The target is a DUF99 family protein from a Candidatus Bathyarchaeota archaeon.

Target sequence: MKQVHISQVKPEFRSIGVTAHRINEKLLIVGVVYRGKDIIDGVVSQVTSVGLGDGIADMLCESKHHGQVRIIILDEAMLPEPVSVENLWEETEKPVLLFSKSMEVDPKYLFEYKERVVRAAGIDEDSARRVLDRIYCESGIEAIRMSDIILRNIVRLHNV

Starting minibinder sequence: SIEKMVKYYDENMKLVKKDMKDYSPIHQKTLKDALADIVTISFKVVDGIDDKDVKKFKKLINK

Predicted structure:
């Protein structure tokens, strides 16, 4: 598959921020689609017993948003298990950015952004930085933050 | 019990509204609608909840 190269990030650029939590040996996955940094286009979810990467791919590819979404944004702190960014890129045909906790990874797909380590698949570093410059707010990535708000509230309901 | 879960959903929604107070009204409505739908889907993580219980829950939170 060919890497995505983005010279300019348009105002309608859509990203999906994905979080997940394990409940009763199943994965609840939530994705929020943002246009730029401030407009929610949609919210998607999936309950799955397969692995997290396959579950995310199923959720996005089965949604009405797959064609419009340009990039998948993940944060290791908001995921219950590791995800291969390369496999997710191959399954969804969308580039993937993963904010990582670890600095001890293969440097081939790594760069630093705002003192955070980012793994990338399907997109070159300069293009990834241009995307992040558009969508990264003072509070971080809104799509991920909003996905986490939804997910935590559902998890709270099930843990009472 | 479904009634207990409705109570917790209503209490939880008050916290969500507080967290979202600085978002636009359209944003808040989109998120609230999505939350209701996803809570319904999330019952799939629990064995022993049937379609009648899910329908009852949906009816009660939309009163």
């Amino acid at each position: 598959m060919k890497q995505v190269h983005i010279s300019q990030v348009k105002p309608e650029f859509r990203s999906i921020g994905v979080t997940a939590h394990r409940i009763n040996e199943k994965l609840l996955i939530v994705g929020v689609v943002y246009r730029g940094k401030d407009i929610i286009d949609g919210v998607v979810s999936q309950v799955t017993s397969v692995g997290l990467g396959d579950g995310i791919a199923d959720m996005l590819c089965e949604s009405k948003h797959h064609g419009q979404v340009r990039i998948i944004i993940l944060d290791e702190a908001m995921l219950p298990e590791p995800v291969s960014v390369e496999n997710l890129w191959e399954e969804t045909e969308k580039p993937v950015l993963l904010f990582s906790k670890s600095m001890e990874v293969d440097p081939k797909y790594l760069f630093e952004y705002k003192e955070r380590v980012v793994r990338a698949a399907g997109i070159d570093e300069d293009s990834a930085r241009r995307v992040l410059d558009r969508i990264y707010c003072e509070s971080g990535i809104e799509a991920i933050r909003m996905s986490d708000i939804i997910l935590r509230n559902i998890v709270r309901l099930h843990n009472v | 019990s479904i009634e207990k879960m409705v109570k917790y959903y209503d209490e939880n929604m008050k916290l969500v509204k507080k967290d979202m107070k600085d978002y636009s009204p359209i944003h808040q409505k989109t998120l609230k609608d999505a939350l209701a739908d996803i809570v319904t889907i999330s019952f799939k993580v629990v064995d022993g909840i049937d379609d009648k219980d899910v329908k009852k829950f949906k009816k009660l939170i939309n009163k």

Every structure and binding effect described here is a computational prediction, not a measurement.

## Candidate 1

The starting design is our first reference. In its second helix, Ser42 touches the target's Leu28 and hydrogen-bonds to His158, while Val45 meets target Ile23, Asn24, Val47 and His158. What happens with leucine in place of Ser42 and phenylalanine in place of Val45?

Result: Predicted binding is essentially unchanged, and the reference stays. Leu42 lies against target Ile23 and His158, and Phe45 against Val47. The new packing may offset the lost serine hydrogen bond.

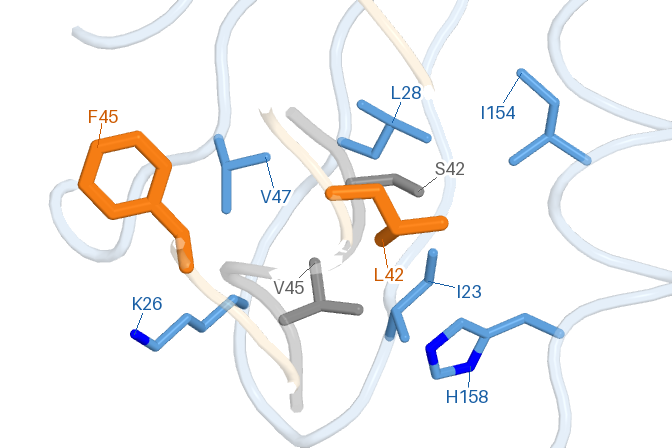
Leu42 and Phe45 near target Ile23, Val47 and His158, with old side chains gray, new ones orange and target residues blue. These views use one predicted model apiece and draw its polar contacts as dashes; the text follows the consensus of the predictions, so the two can differ.

## Candidate 2

Leu31 rests on the target's Met146 and Ile150, Ile38 on Val30, Ser45 and Ile154, and Val46 grazes Asn24 and His158. How about tyrosine in place of Leu31, valine in place of Ile38 and isoleucine in place of Val46?

Result: The candidate underperforms in silico and has no reliable placement on the target. Reshaping these nonpolar side chains may spoil the fit, though none can be singled out.

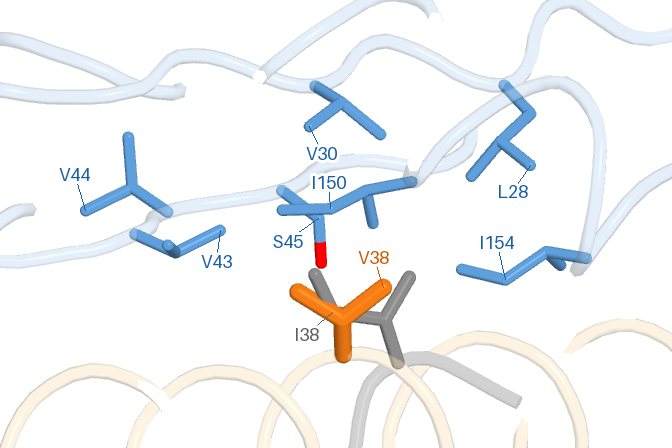
Valine in place of Ile38, near target Val30, Ser45 and Ile154.

## Candidate 3

Asn12 hydrogen-bonds to the target's Asn153 and Arg156, Thr30 touches Ile40, and Lys4 and Asp37 have no lasting partner. What follows from arginine in place of Lys4, alanine in place of Asn12, isoleucine in place of Thr30 and glutamate in place of Asp37?

Result: A large predicted gain makes this the reference. The binder shifts, and Ile30 spreads across target Ile40, Asp41 and Gly42. Ala12 and Glu37 make only glancing contact, Arg4 nothing steady, and binder Tyr8 now hydrogen-bonds to the backbone of target Leu157. Broader packing and the new seating plausibly help, but the changes share the credit.

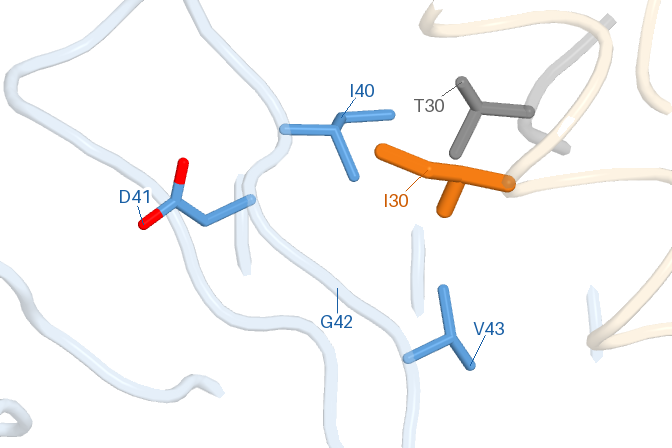
Isoleucine in place of Thr30, near target Ile40, Asp41 and Gly42.

## Candidate 4

Ser42 still touches and hydrogen-bonds to the target's His158. What does valine in place of Ser42 do alone?

Result: Predicted binding is weaker. Val42 meets target Leu28 and His158 without the hydrogen bond, and binder Ile38 loses target Val30. Since leucine was tolerated in candidate 1, valine's branching close to the backbone may matter alongside the missing bond.

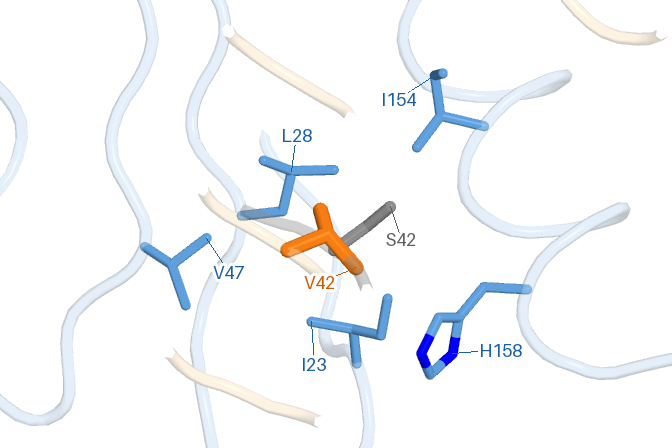
Valine in place of Ser42, near target Leu28 and His158.

## Candidate 5

Ile30 covers the target's Ile40 to Gly42, and Ile38 sits among Val30, Ser45 and Ile154. What about asparagine in place of Ile30 and glutamate in place of Ile38?

Result: The predicted loss is large, and no dependable binding arrangement emerges. Burying polar groups, especially a charge, against largely nonpolar surfaces probably costs too much.

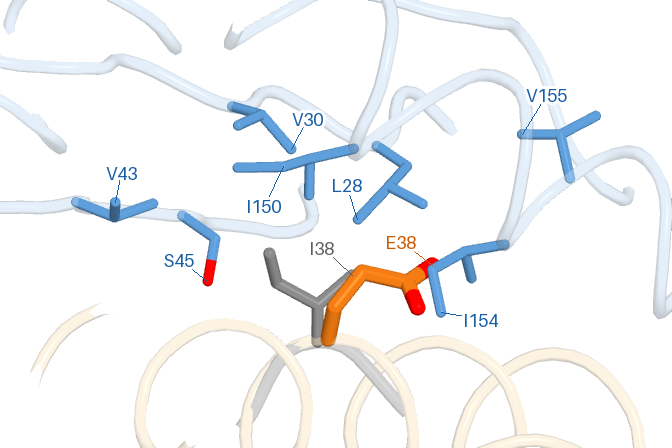
Glutamate in place of Ile38, overlaid on the earlier pose near target Val30, Ser45 and Ile154.

## Candidate 6

Phe43 leans on the target's His158. How does histidine in place of Phe43 fare?

Result: It underperforms badly in silico, leaving the binder's position uncertain. A smaller, more polar ring may pack less well against the target or within the binder itself.

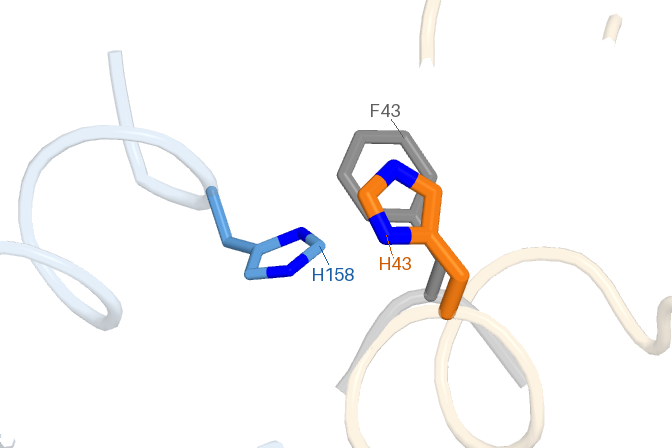
Histidine in place of Phe43, with target His158.

## Candidate 7

Ile38 touches the target's Val30, Ser45 and Ile154, while Ser42 and Phe43 engage His158. What if we put valine in place of Ile38, aspartate in place of Ser42 and leucine in place of Phe43?

Result: Predicted binding is much weaker, with no trustworthy model of the complex. Reduced packing or the added charge could be responsible.

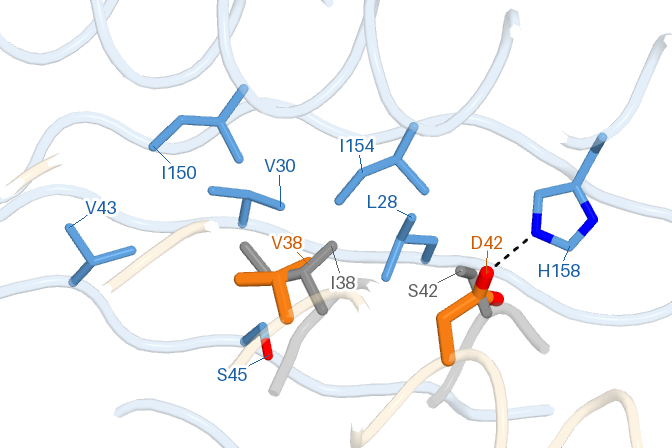
Valine in place of Ile38 and aspartate in place of Ser42, near target Val30, Ile154 and His158.

## Candidate 8

In the first helix, Val16 contacts the target's Ile149 and Ile150. What comes of threonine in place of Val16?

Result: This candidate outperforms the reference in silico and replaces it. Thr16 keeps target Ile149 and adds a hydrogen bond to Asn153. Threonine has nearly valine's shape but carries a hydroxyl, which seems to suit this border between nonpolar and polar surface.

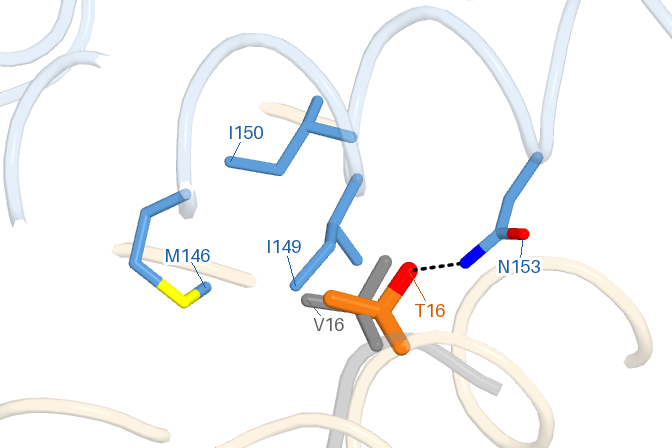
Threonine in place of Val16, near target Ile149 and Asn153.

## Candidate 9

Glu11 touches the target's Leu157, Ala34 touches Val43, and Ser42 bonds to His158. What should we expect from leucine in place of Glu11, valine in place of Ala34 and threonine in place of Ser42?

Result: A large predicted loss, without a credible docked structure. Threonine branches as valine did in candidate 4, and Val34 may crowd the target, but neither effect is isolated.

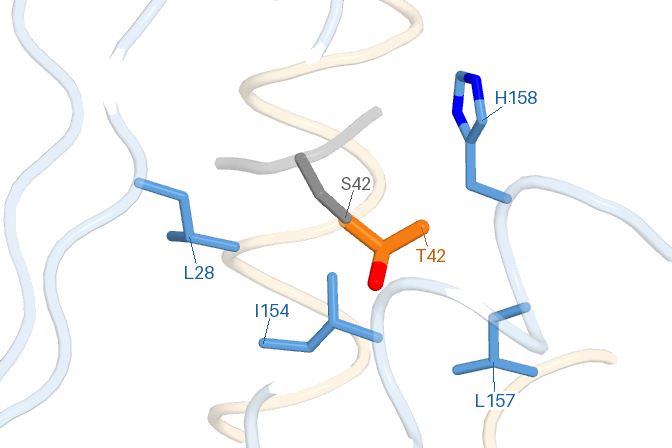
Threonine in place of Ser42, near target Leu28 and His158.

## Candidate 10

Leu15 lies against the target's Asn153, and Glu37 brushes Ser45. What happens with arginine in place of Leu15 and proline in place of Glu37?

Result: Predicted binding weakens. Arg15 retains target Asn153, while Pro37 has no steady partner. Proline cannot donate a backbone hydrogen bond and may distort the helix, consistent with neighboring Ile38 losing target Leu28.

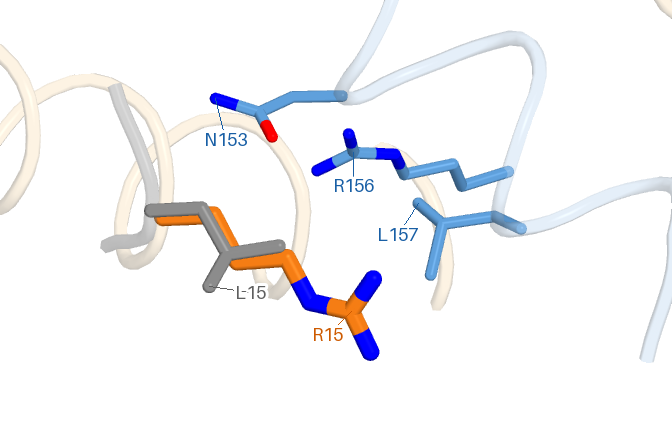
Arginine in place of Leu15, near target Asn153, Arg156 and Leu157.

## Candidate 11

Ala12 meets the target's Ile154, and Ile41 spans Leu28, Ser45, Gln46 and Val47. How about valine in place of Ala12 and valine in place of Ile41?

Result: The pair underperforms by a wide margin in silico. Val12 adds target Asn153 and Leu157, but Val41 keeps only Val47, and binder Leu31 and Leu35 lose target Ile150 and Ile154. Position 41 may need more reach, or Val12 may wedge the surfaces apart.

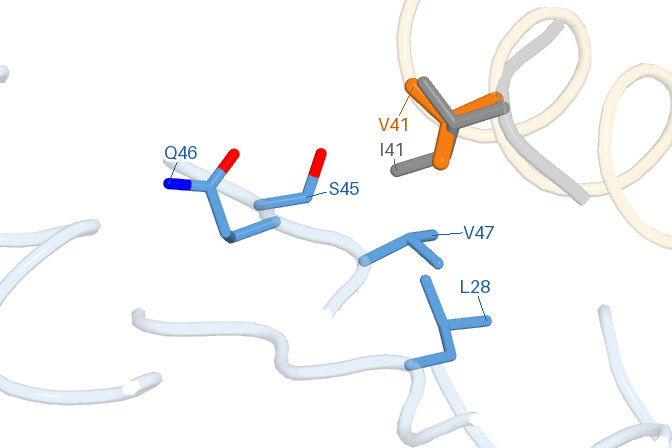
Valine in place of Ile41, near target Ser45, Gln46 and Val47.

## Candidate 12

Met20 rests against the target's Met146. What does arginine in place of Met20 bring?

Result: Predicted binding falls sharply. Arg20 finds no stable partner, Thr16 loses its bond to target Asn153, and binder Asp19 gains a salt bridge to target Arg145 but approaches the like-charged Glu142. A charged side chain apparently suits the nonpolar methionine poorly.

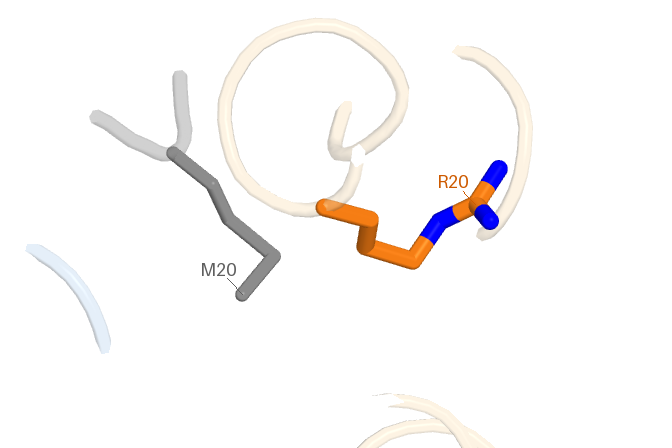
Arginine in place of Met20, with the old binder overlaid on the new pose and no target residue near enough to draw.

## Candidate 13

Tyr8 contacts the target's Leu157 and His158 and hydrogen-bonds to the Leu157 backbone, while Val39 skims Ile154. What about phenylalanine in place of Tyr8 and alanine in place of Val39?

Result: The computed outcome is about even, so the reference stands. Phe8 loses the bond but covers target Ile154, Leu157 and His158, and Ala39 makes no regular contact. The ring at position 8 seems to matter more than its hydroxyl.

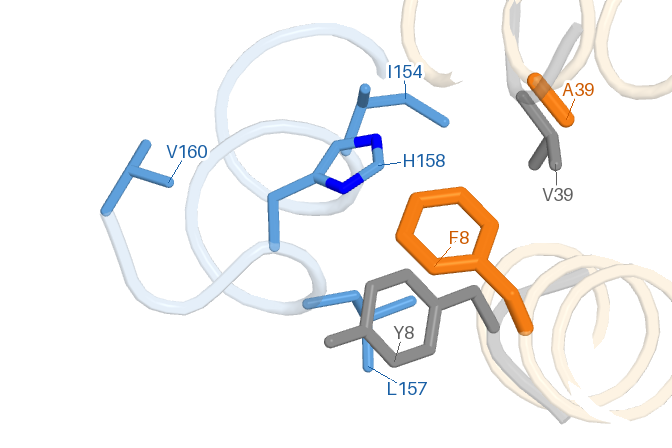
Phenylalanine in place of Tyr8 and alanine in place of Val39, near target Ile154, Leu157 and His158.

## Candidate 14

Val46 now sits against the target's His158. What is the effect of isoleucine in place of Val46 alone?

Result: There is a large predicted loss. Ile46 keeps target His158 and adds Ile23, but binder Ile41 loses target Leu28 and Ser45. The extra bulk may displace the helix, and could also have contributed in candidate 2.

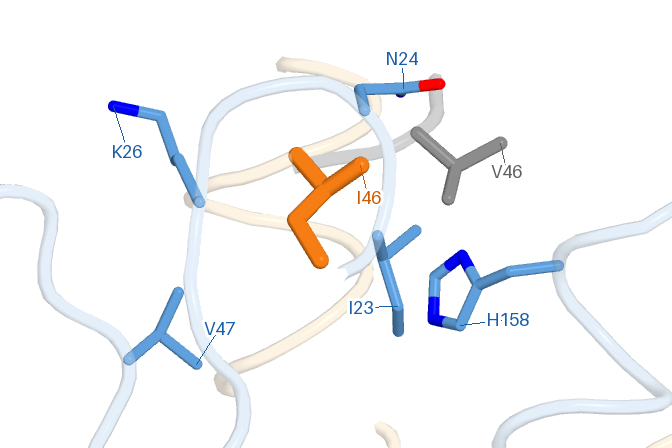
Isoleucine in place of Val46, near target Ile23 and His158.

## Candidate 15

Ile26 has no steady target contact, while Ile41 touches the target's Leu28 and Ser45 to Val47. What follows from arginine in place of Ile26 and arginine in place of Ile41?

Result: Predicted binding is stronger, and both changes enter the reference. Arg26 forms a salt bridge with target Asp41 and bonds to the Ile40 backbone, despite the positive Arg35 nearby. Arg41 lies along target Ser45 to Val47, hydrogen-bonding to Ser45 and Gln46. Long side chains with polar tips appear to suit these strands, though their separate contributions are unknown.

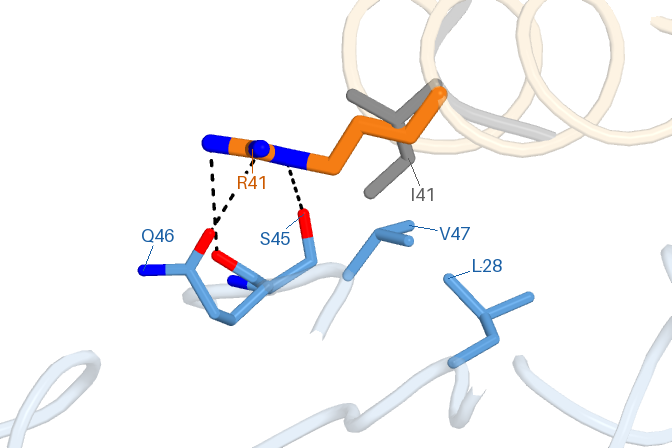
Arginine in place of Ile41, near target Ser45, Gln46 and Val47.

## Candidate 16

Met20 touches the target's Met146, Ala34 touches Val43, and Asp22, in the binder's loop, has no regular partner. What if we put alanine in place of Met20, isoleucine in place of Asp22 and glycine in place of Ala34?

Result: A predicted gain gives us a new reference. Ala20 and Ile22 both contact target Met146, Gly34 only grazes Val43, and binder Asp19 gains a hydrogen bond to target Asn153. Shrinking position 20 may make room for the loop's new nonpolar contact.

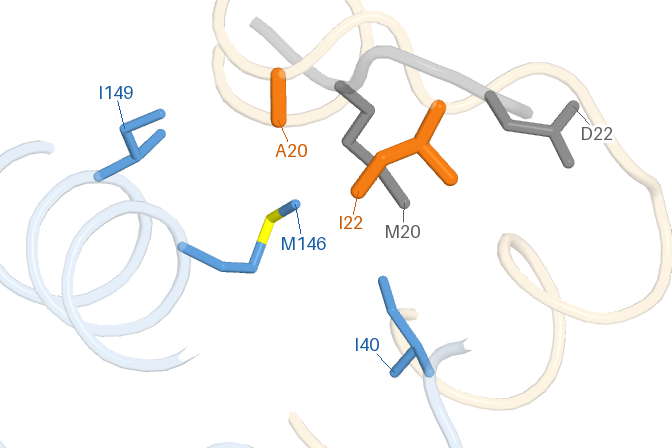
Alanine in place of Met20 and isoleucine in place of Asp22, near target Ile40, Met146 and Ile149.

## Candidate 17

Ile22 meets the target's Met146, while Arg26 pairs with Asp41 and the Ile40 backbone. How do tyrosine in place of Ile22 and tyrosine in place of Arg26 fare?

Result: They underperform in silico. Tyr22 leaves target Met146 and just brushes Asp38. Tyr26 hydrogen-bonds to target Asp41 but cannot form a salt bridge. Both the lost packing and the lost charge pairing probably count.

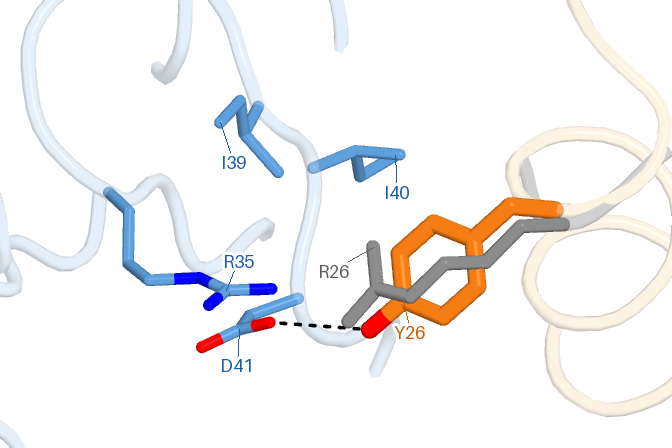
Tyrosine in place of Arg26, near target Arg35, Ile40 and Asp41.

## Candidate 18

Ala20 contacts the target's Met146, and Val45 contacts Ile23 and Val47. What comes of isoleucine in place of Ala20 and isoleucine in place of Val45?

Result: Predicted binding is weaker. Both keep their partners and Ile45 adds target Lys26, but binder Ile22 loses target Met146. Since position 45 accepted phenylalanine in candidate 1, crowding at position 20 seems the likelier cause.

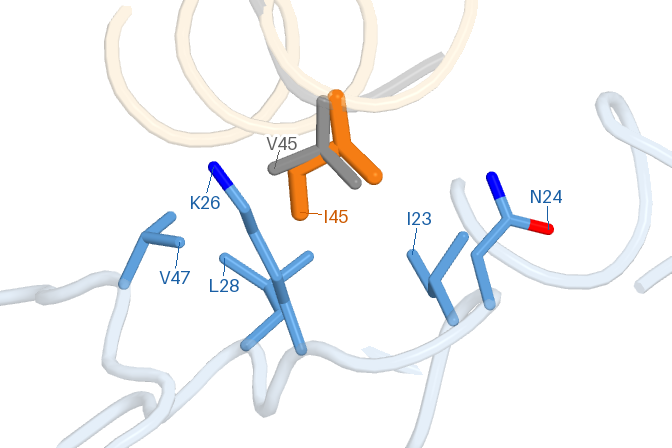
Isoleucine in place of Val45, near target Ile23, Lys26 and Val47.

## Candidate 19

Val39 lightly touches the target's Ile154, Arg41 bonds to Ser45 and Gln46, and Ser42 bonds to His158. What about tyrosine in place of Val39, histidine in place of Arg41 and tyrosine in place of Ser42?

Result: The combination brings a predicted loss. Tyr39 takes over the bond to target His158, and Tyr42 meets Ile23 and His158. His41 keeps target Ser45 and Val47 but loses Gln46, and binder Tyr8 loses its bond to target Leu157. Histidine's shorter reach or the bulky rings may be responsible.

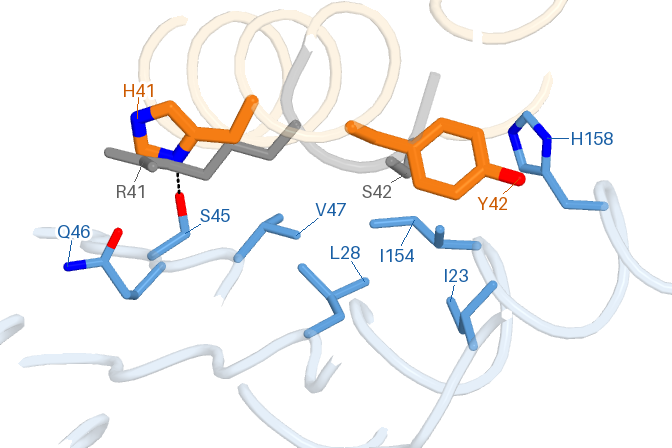
Histidine in place of Arg41 and tyrosine in place of Ser42, near target Ser45, Gln46 and His158.

## What this target wants

Candidate 16 is the best overall. It carries the changes from candidates 3, 8 and 15 along with its own, and its predicted binding is much stronger than the starting design's.

Final sequence: SIERMVKYYDEAMKLTKKDAKIYSPRHQKILKDGLAEIVTRSFKVVDGIDDKDVKKFKKLINK

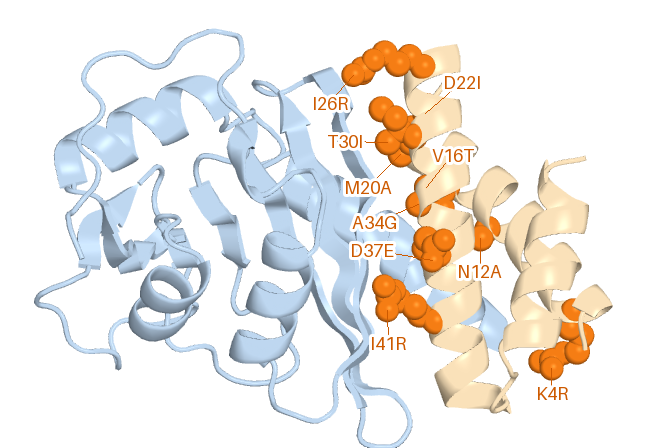
The final complex, with the target pale blue, the binder pale orange and side chains that differ from the start as orange spheres.

The predictions favor a nonpolar center, with binder Ile30, Leu31, Leu35 and Ile38 covering the target's Val30, Ile40, Ile150 and Ile154. Around target Leu157 and His158, they favor aromatic rings at binder positions 8 and 43, serine at 42 and valine at 46. Target Met146 appears best served by a small residue at binder position 20 beside isoleucine at 22.

At the edges, the favored designs offer polar partners: Thr16 and Asp19 for target Asn153, Arg26 for target Asp41, and Arg41 for target Ser45 and Gln46.

Single changes argue against valine at binder position 42, histidine at 43, isoleucine at 46 and arginine at 20. Combined changes suggest, less firmly, avoiding polar residues at 30 and 38, shortened side chains at 38 and 41, and proline within the second helix. In these predictions, an added contact often fails to help when neighboring residues lose theirs.